The target is a SAM domain-containing protein from Eumetazoa. The site is a mostly helical surface with a short loop running through it, mixing hydrophobic patches with charged side chains.

Target sequence: MASSGSDMSFWIGFFKEAGIPAGDAANYAVTFSDNRITRSMLLDLNKEYLNDMGITILGDVIAILKHSKTVFNQVPE

Starting antibody Fv: VH: DVKLQESGGGLVQPGGSLKLSCAASGFTFSSFSMSWVRQTPEKRLEWVAYIAKDFGRAYYPDTVKGRFTISRDNAKNTLYLQMNSLKEDTAMYYCARVSRLSPPSTAMDVWGAGTTVTVSS VL: DIQMTQSPSSLSASLGGKVTITCKASQDLYEPLAWYQHKPGKGPRLLIHYHSNLQPGIPSRFSGSGSGRDYSFSISNLEPEDIATYYCLQNALDDTFGGGTKLEIK

A model of the two together, with the target as the first chain:
């Protein structure tokens, strides 16, 4: 499902903050939006779910999972 | 007080090298991604390096890729930029903190005052 | 490879007046565009992020709007402290700045 520009913007920023290259970050953002991943699901992400979505580069998986924990309860300083 | 202070700029010959430092204070340095941005003599701003808060993951535009290396030492609250094979790189170099805004935008909310690098023969 | 075209390159305006600066992107940005103020001898200052969200502590006379490829930034009720160069930055993809707009108060 195509989501609003806000959803794409959120995920692109999320992946860039996780340290994903900008081109891959845009592709991963489309994938999360298409699979209806929401911020409330960040603690439920795991390697299997990411792999099911085609995100299989292990360094990216590790970085995304680490960053997911950070973002789930993040409050700006 | 949240502060960033760059140092290490100077005059360098073409082909030379220089290492910039950026001292951070007043915030939890290890929790933030960081960037270097430069202002050219023509007053254009150009992003030159990014380092994520986790795992040292770093990215560069093609103009500096392979020549510049961003790194960080979280124990010293210091960001670095190693610049090699200098050529058309004369600029004011700024250290910048990437904000943790919601929604995420990778905007830079804290900047230093800059350090000048001049590449001339 | 996003190109940002910022207009105008320079402006002259009166105290108490209003100015508007535009940035046009070569492709849609998904809305994360920021506006910075830059004064000599200092680092840039973030004014607006996500095209319209004002940073804490920035006066409401600064505003931003836009979507897609077309973005605007306005300063109303101009004050002497607003003399600066202003830049847009898209940071959705490859972090590209506009060329800058130098504002003078006459």
């Amino acid at each position: 499902m195509a989501s609003s520009g806000s959803d794409m913007s959120f995920w692109i920023g999320f992946f860039k903050e996780a340290g994903i290259p900008a081109g891959d970050a845009a592709n991963y953002a489309v994938t999360f939006s298409d699979n209806r991943i929401t911020r409330s699901m960040l603690l439920d992400l795991n390697k299997e779910y990411l792999n099911d979505m085609g995100i299989t580069i292990l360094g990216d998986v590790i970085a995304i999972l680490k960053h997911s924990k950070t973002v789930f309860n993040q409050v700006p300083e | 007080d949240v502060k960033l202070q760059e140092s290490g700029g100077g005059l360098v010959q073409p082909g030379g090298s220089l290492k910039l430092s950026c001292a951070a204070s007043g915030f939890t340095f290890s929790s933030f991604s960081m960037s270097w941005v430069r202002q050219t003599p023509e007053k254009r701003l150009e992003w030159v390096a990014y380092i994520a808060k986790d795992f040292g993951r770093a990215y560069y535009p093609d103009t500096v890729k392979g020549r510049f290396t961003i790194s960080r030492d979280n124990a010293k609250n210091t960001l670095y930029l190693q610049m090699n094979s200098l050529k058309e790189d004369t600029a004011m170099y700024y250290c910048a903190r990437v904000s943790r805004l919601s929604p995420p935008s990778t905007a830079m909310d804290v900047w230093g005052a800059g350090t000048t690098v001049t590449v001339s023969s | 490879d996003i190109q940002m075209t910022q207009s105008p390159s320079s402006l002259s305006a009166s105290l108490g007046g209003k100015v508007t600066i535009t940035c046009k992107a070569s492709q849609d940005l998904y809305e994360p565009l920021a506006w910075y103020q830059h004064k000599p001898g200092k680092g840039p200052r973030l004014l607006i992020h996500y095209h319209s969200n004002l940073q804490p502590g920035i006066p409401s006379r600064f505003s931003g709007s836009g979507s897609g490829r077309d973005y605007s930034f306005s300063i109303s009720n101009l004050e002497p402290e607003d003399i600066a160069t202003y830049y847009c930055l898209q940071n959705a993809l490859d972090d590209t700045f506009g060329g800058g707009t130098k504002l003078e108060i006459k």

Residues are numbered sequentially along each chain, and those not marked heavy or light belong to the target. Every structure and outcome here is computed, and none is measured.

The first trial changes F to L at heavy position 32 and Y to F at light position 30. What follows is weaker predicted binding. Heavy L32 loses the phenylalanine's contact with E77. Light F30 keeps M8 but gives up the tyrosine's packing against S9 and I12 and its backbone hydrogen bond to S9. Either change could be responsible.

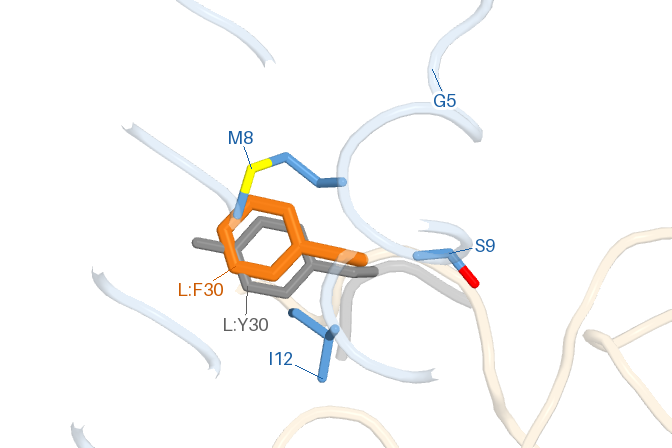
Y to F at light position 30 near M8, S9 and I12, with the old side chain gray, the new orange and the target blue. These views use one predicted model apiece and draw its polar contacts as dashes; the text follows the consensus of the predictions, so the two can differ.

With T to A at heavy position 28 and Y to N at light position 30, predicted affinity falls sharply. No reliable pose emerges. Heavy T28 has no steady contact to lose, so suspicion falls on removing the light Y30 ring from M8 and I12, though the trial cannot separate the two.

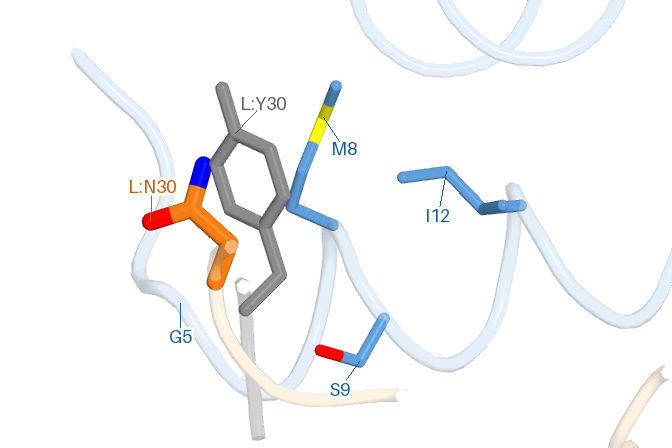
Y to N at light position 30, near M8, S9 and I12.

The effect of F to W at heavy position 55 is a large drop in modelled engagement. The phenylalanine lies against I62, A63 and K66, and the variant cannot be placed with confidence. The indole may be too bulky for that patch of helix.

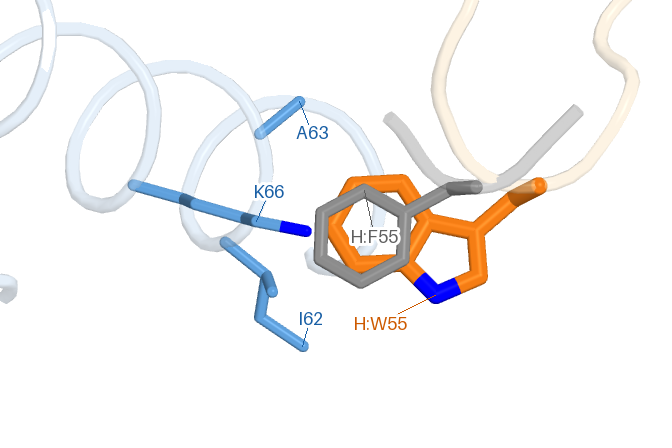
F to W at heavy position 55, with I62, A63 and K66.

Y to E at heavy position 50, with L to I at light position 93, appears to impair predicted binding. Both original residues hydrogen-bond to K16, the tyrosine to its backbone and the leucine through its own main chain. Heavy E50 only grazes K16 despite the complementary charge, and light I93 just brushes A22 and G23.

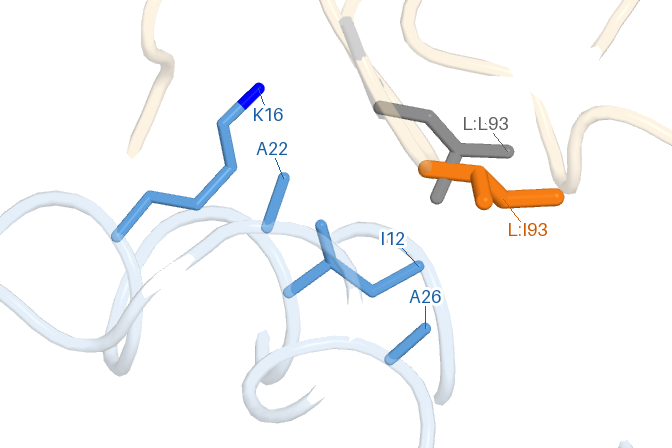
L to I at light position 93, with I12, K16, A22 and A26.

Next come F to G at heavy position 55 and R to S at heavy position 57. A large loss of predicted binding follows. There is no dependable pose, but besides the ring, we remove an arginine that pairs with D60 and hydrogen-bonds to the backbones of G19 and G59. Such small replacements probably reach none of these partners.

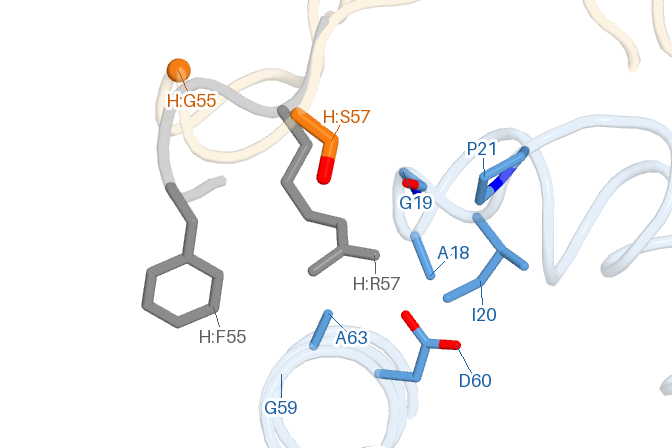
F to G at heavy position 55 and R to S at heavy position 57, near G19, G59, D60 and A63.

With P to Y at heavy position 104, affinity is expected to increase. The proline rests on F10 and G13, whereas the tyrosine extends along S6, S9 and F10, plausibly covering more of the helix. Heavy R100 also shifts from E77 to G13 and E17, while heavy T106 releases K16. This variant replaces the starting design as the parent sequence.

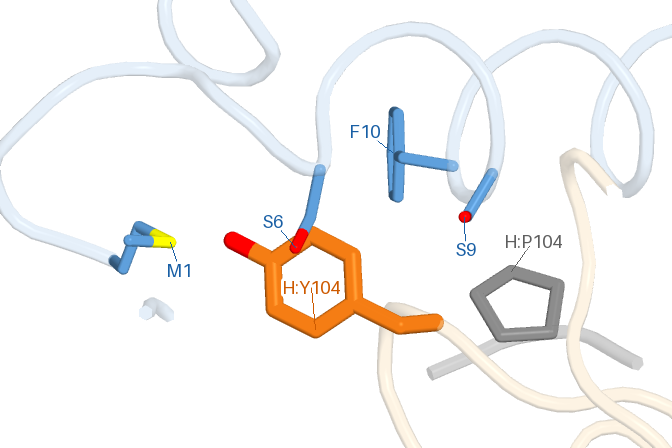
P to Y at heavy position 104, with S6, S9 and F10.

Changing D to Y at heavy position 54 leaves modelled engagement far below that of the parent sequence. The tyrosine touches more residues and hydrogen-bonds to H67 and T70, but the aspartate's salt bridge to K66 is gone, and heavy K53 loses its bond to H67. Those polar pairings seem to outweigh the added packing.

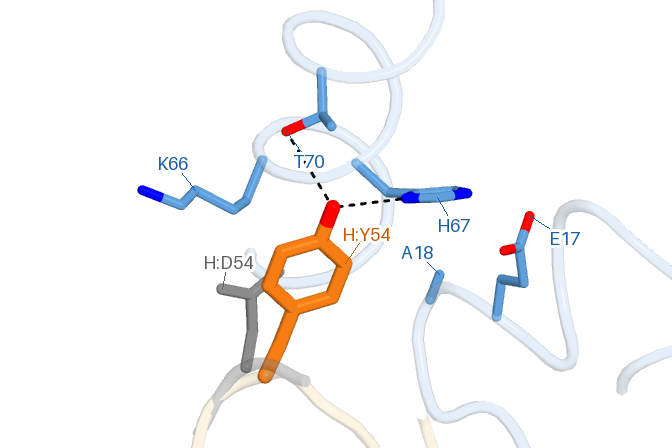
D to Y at heavy position 54, with E17, A18, K66, H67 and T70.

K to L at heavy position 53 appears to weaken computed binding. The lysine hydrogen-bonds to H67 and lies against T70. Leucine, with no side-chain donor, only skims E17 and H67, and heavy R100 loses its hold on G13 and E17.

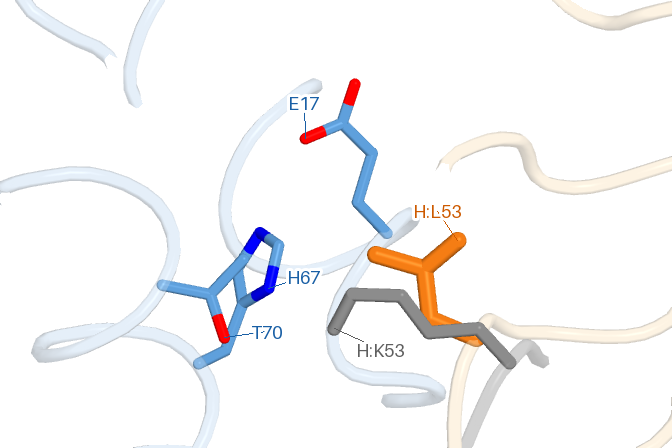
K to L at heavy position 53, with E17, H67 and T70.

The binder then takes P to E at heavy position 103 and N to T at light position 91. Predicted binding improves. Heavy E103 settles against F10, where the proline only grazes F10 and R39, and light T91 preserves the backbone hydrogen bond to K16. These modest differences single out neither change, and both enter the parent sequence.

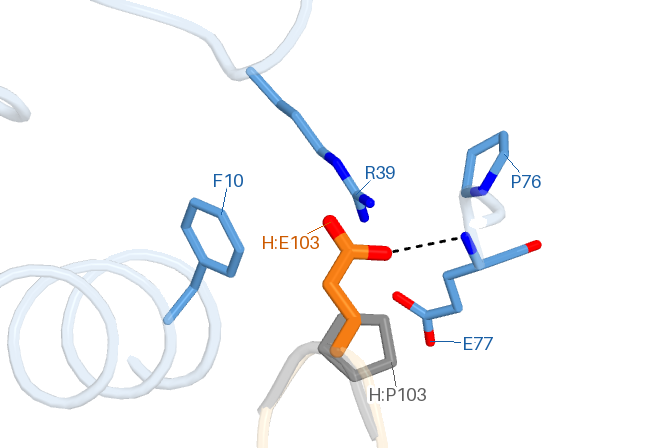
P to E at heavy position 103, with F10, R39 and E77.

Given A to T at heavy position 107, affinity is expected to stay about the same. Neither residue makes steady contact with the target. Neighbouring heavy T106 gains a hydrogen bond to E17 without evident benefit, and the alanine stays.

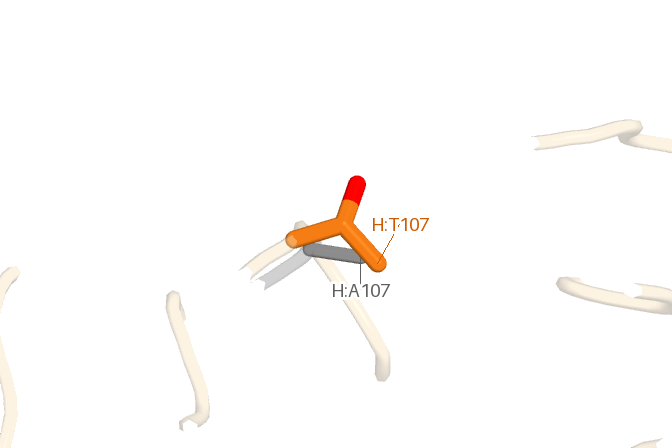
A to T at heavy position 107, with no target residue close enough to draw.

The effect of P to L at light position 32 is better modelled engagement. By now the proline has lost its original contact with S9, and the longer leucine reaches both S9 and I12, a plausible hydrophobic gain. Light Y50 also meets S9, and light Y30 regains its backbone hydrogen bond to that serine as heavy Y104 loses one. The leucine joins the parent sequence.

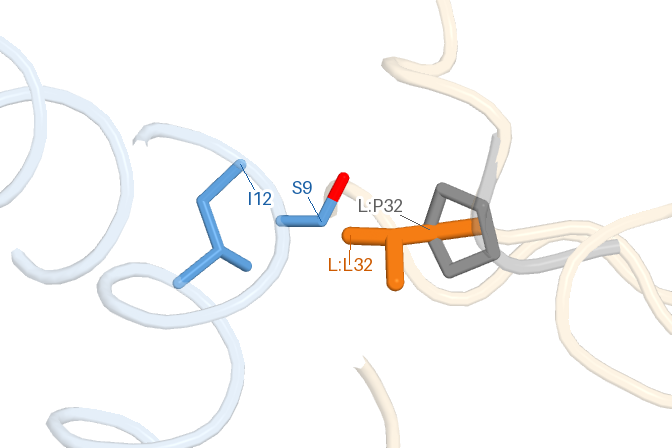
P to L at light position 32, with S9 and I12.

K to L at heavy position 53, now paired with T to V at heavy position 106, appears to have little effect on predicted binding. The H67 bond is lost again, while valine rests on E17 as threonine does. New hydrogen bonds from heavy Y50 and heavy R57 to the backbones of E17 and A18, respectively, may compensate. Neither change is kept.

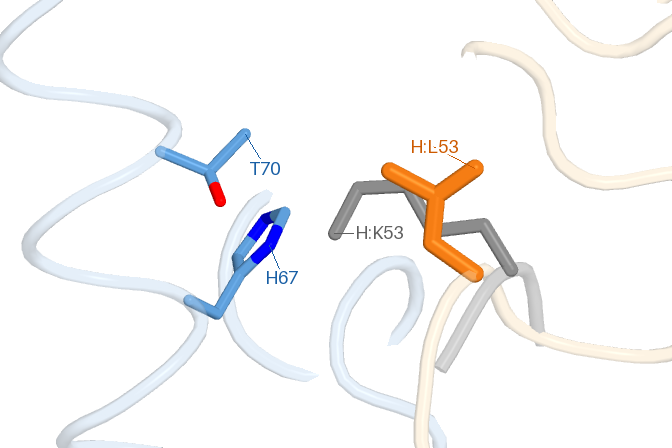
K to L at heavy position 53, with H67 and T70.

Another trial changes A to G at light position 92. What follows is poorer predicted binding. Both residues touch the target only lightly, but neighbouring light L93 loses its backbone hydrogen bond to K16. Glycine may loosen the loop that presents this bond.

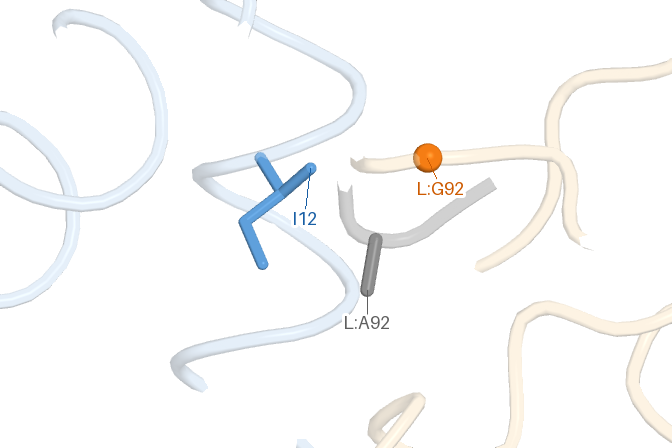
A to G at light position 92, beside I12.

With L to G at light position 93, computed affinity roughly stays put. Packing against A22 disappears, but the backbone bond to K16 survives, suggesting that the main chain matters more here than the side chain. The parent sequence keeps its leucine.

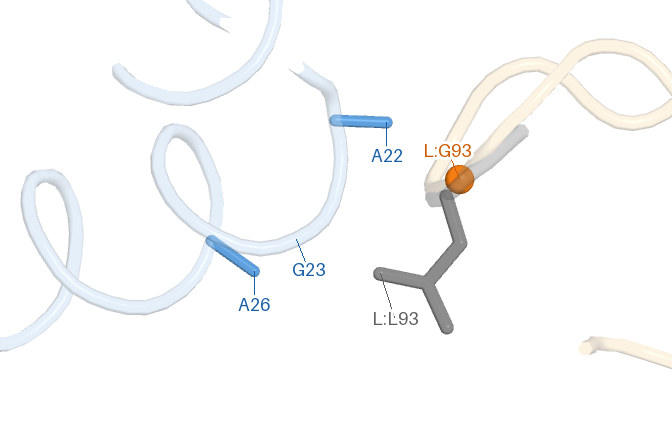
L to G at light position 93, with A22, G23 and A26.

Changing E to K at light position 31 leaves modelled engagement comparable to that of the parent sequence. The glutamate scarcely reaches G5 and the lysine finds no steady partner, so charge seems to matter little here. The change is not kept.

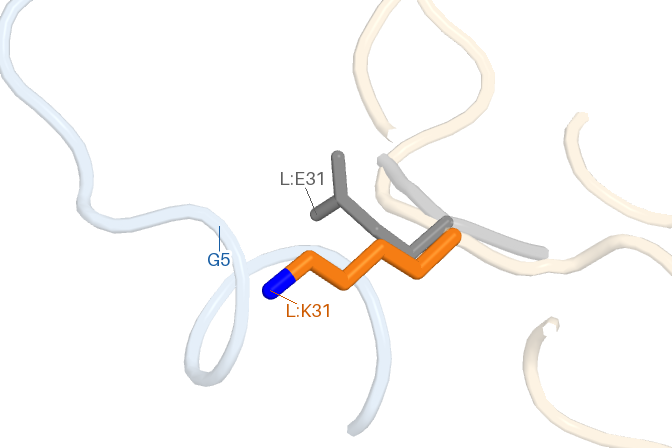
E to K at light position 31, near G5.

The best design therefore carries P to E at heavy position 103, P to Y at heavy position 104, P to L at light position 32 and N to T at light position 91. It is predicted to bind far better than the start, with a confidently modelled interface.

Final sequence: VH: DVKLQESGGGLVQPGGSLKLSCAASGFTFSSFSMSWVRQTPEKRLEWVAYIAKDFGRAYYPDTVKGRFTISRDNAKNTLYLQMNSLKEDTAMYYCARVSRLSEYSTAMDVWGAGTTVTVSS VL: DIQMTQSPSSLSASLGGKVTITCKASQDLYELLAWYQHKPGKGPRLLIHYHSNLQPGIPSRFSGSGSGRDYSFSISNLEPEDIATYYCLQTALDDTFGGGTKLEIK

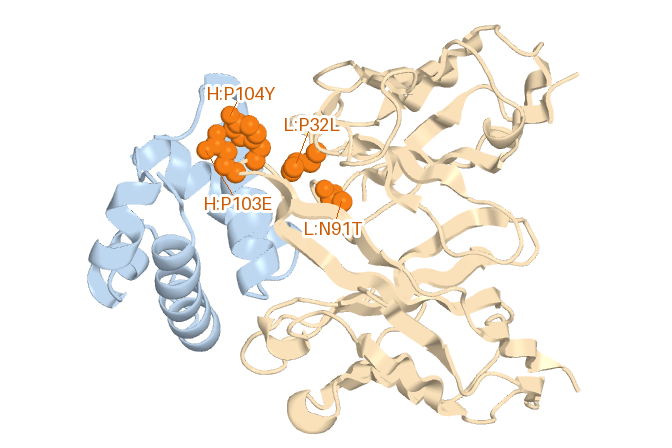
The whole final complex, with the target pale blue, the binder pale orange and the changed side chains as orange spheres.

The predictions favor ring or aliphatic side chains along the helix from S6 to I12, supplied by heavy Y104, light Y30 and light L32. They place K16 among the backbones of light T91 and light L93 and the carboxylate of light D95, with heavy Y50 bonding to its main chain. In the final model, heavy R100 pairs with E17 and heavy E103 with R39, although that glutamate also sits near the like-charged E77 and is never tested alone.

In the second heavy-chain binding loop, the predictions favor the original chemistry: an acid at position 54 for K66, phenylalanine at 55 against I62 and A63, and, less strictly, lysine at 53 for H67. Heavy R57 pairs with D60, and heavy Y59 covers G19 to P21. The things to avoid are extra bulk at heavy positions 54 and 55, trimming heavy positions 55 and 57 together, disturbing the backbone bonds to K16, as glycine at light position 92 does, and probably replacing light Y30.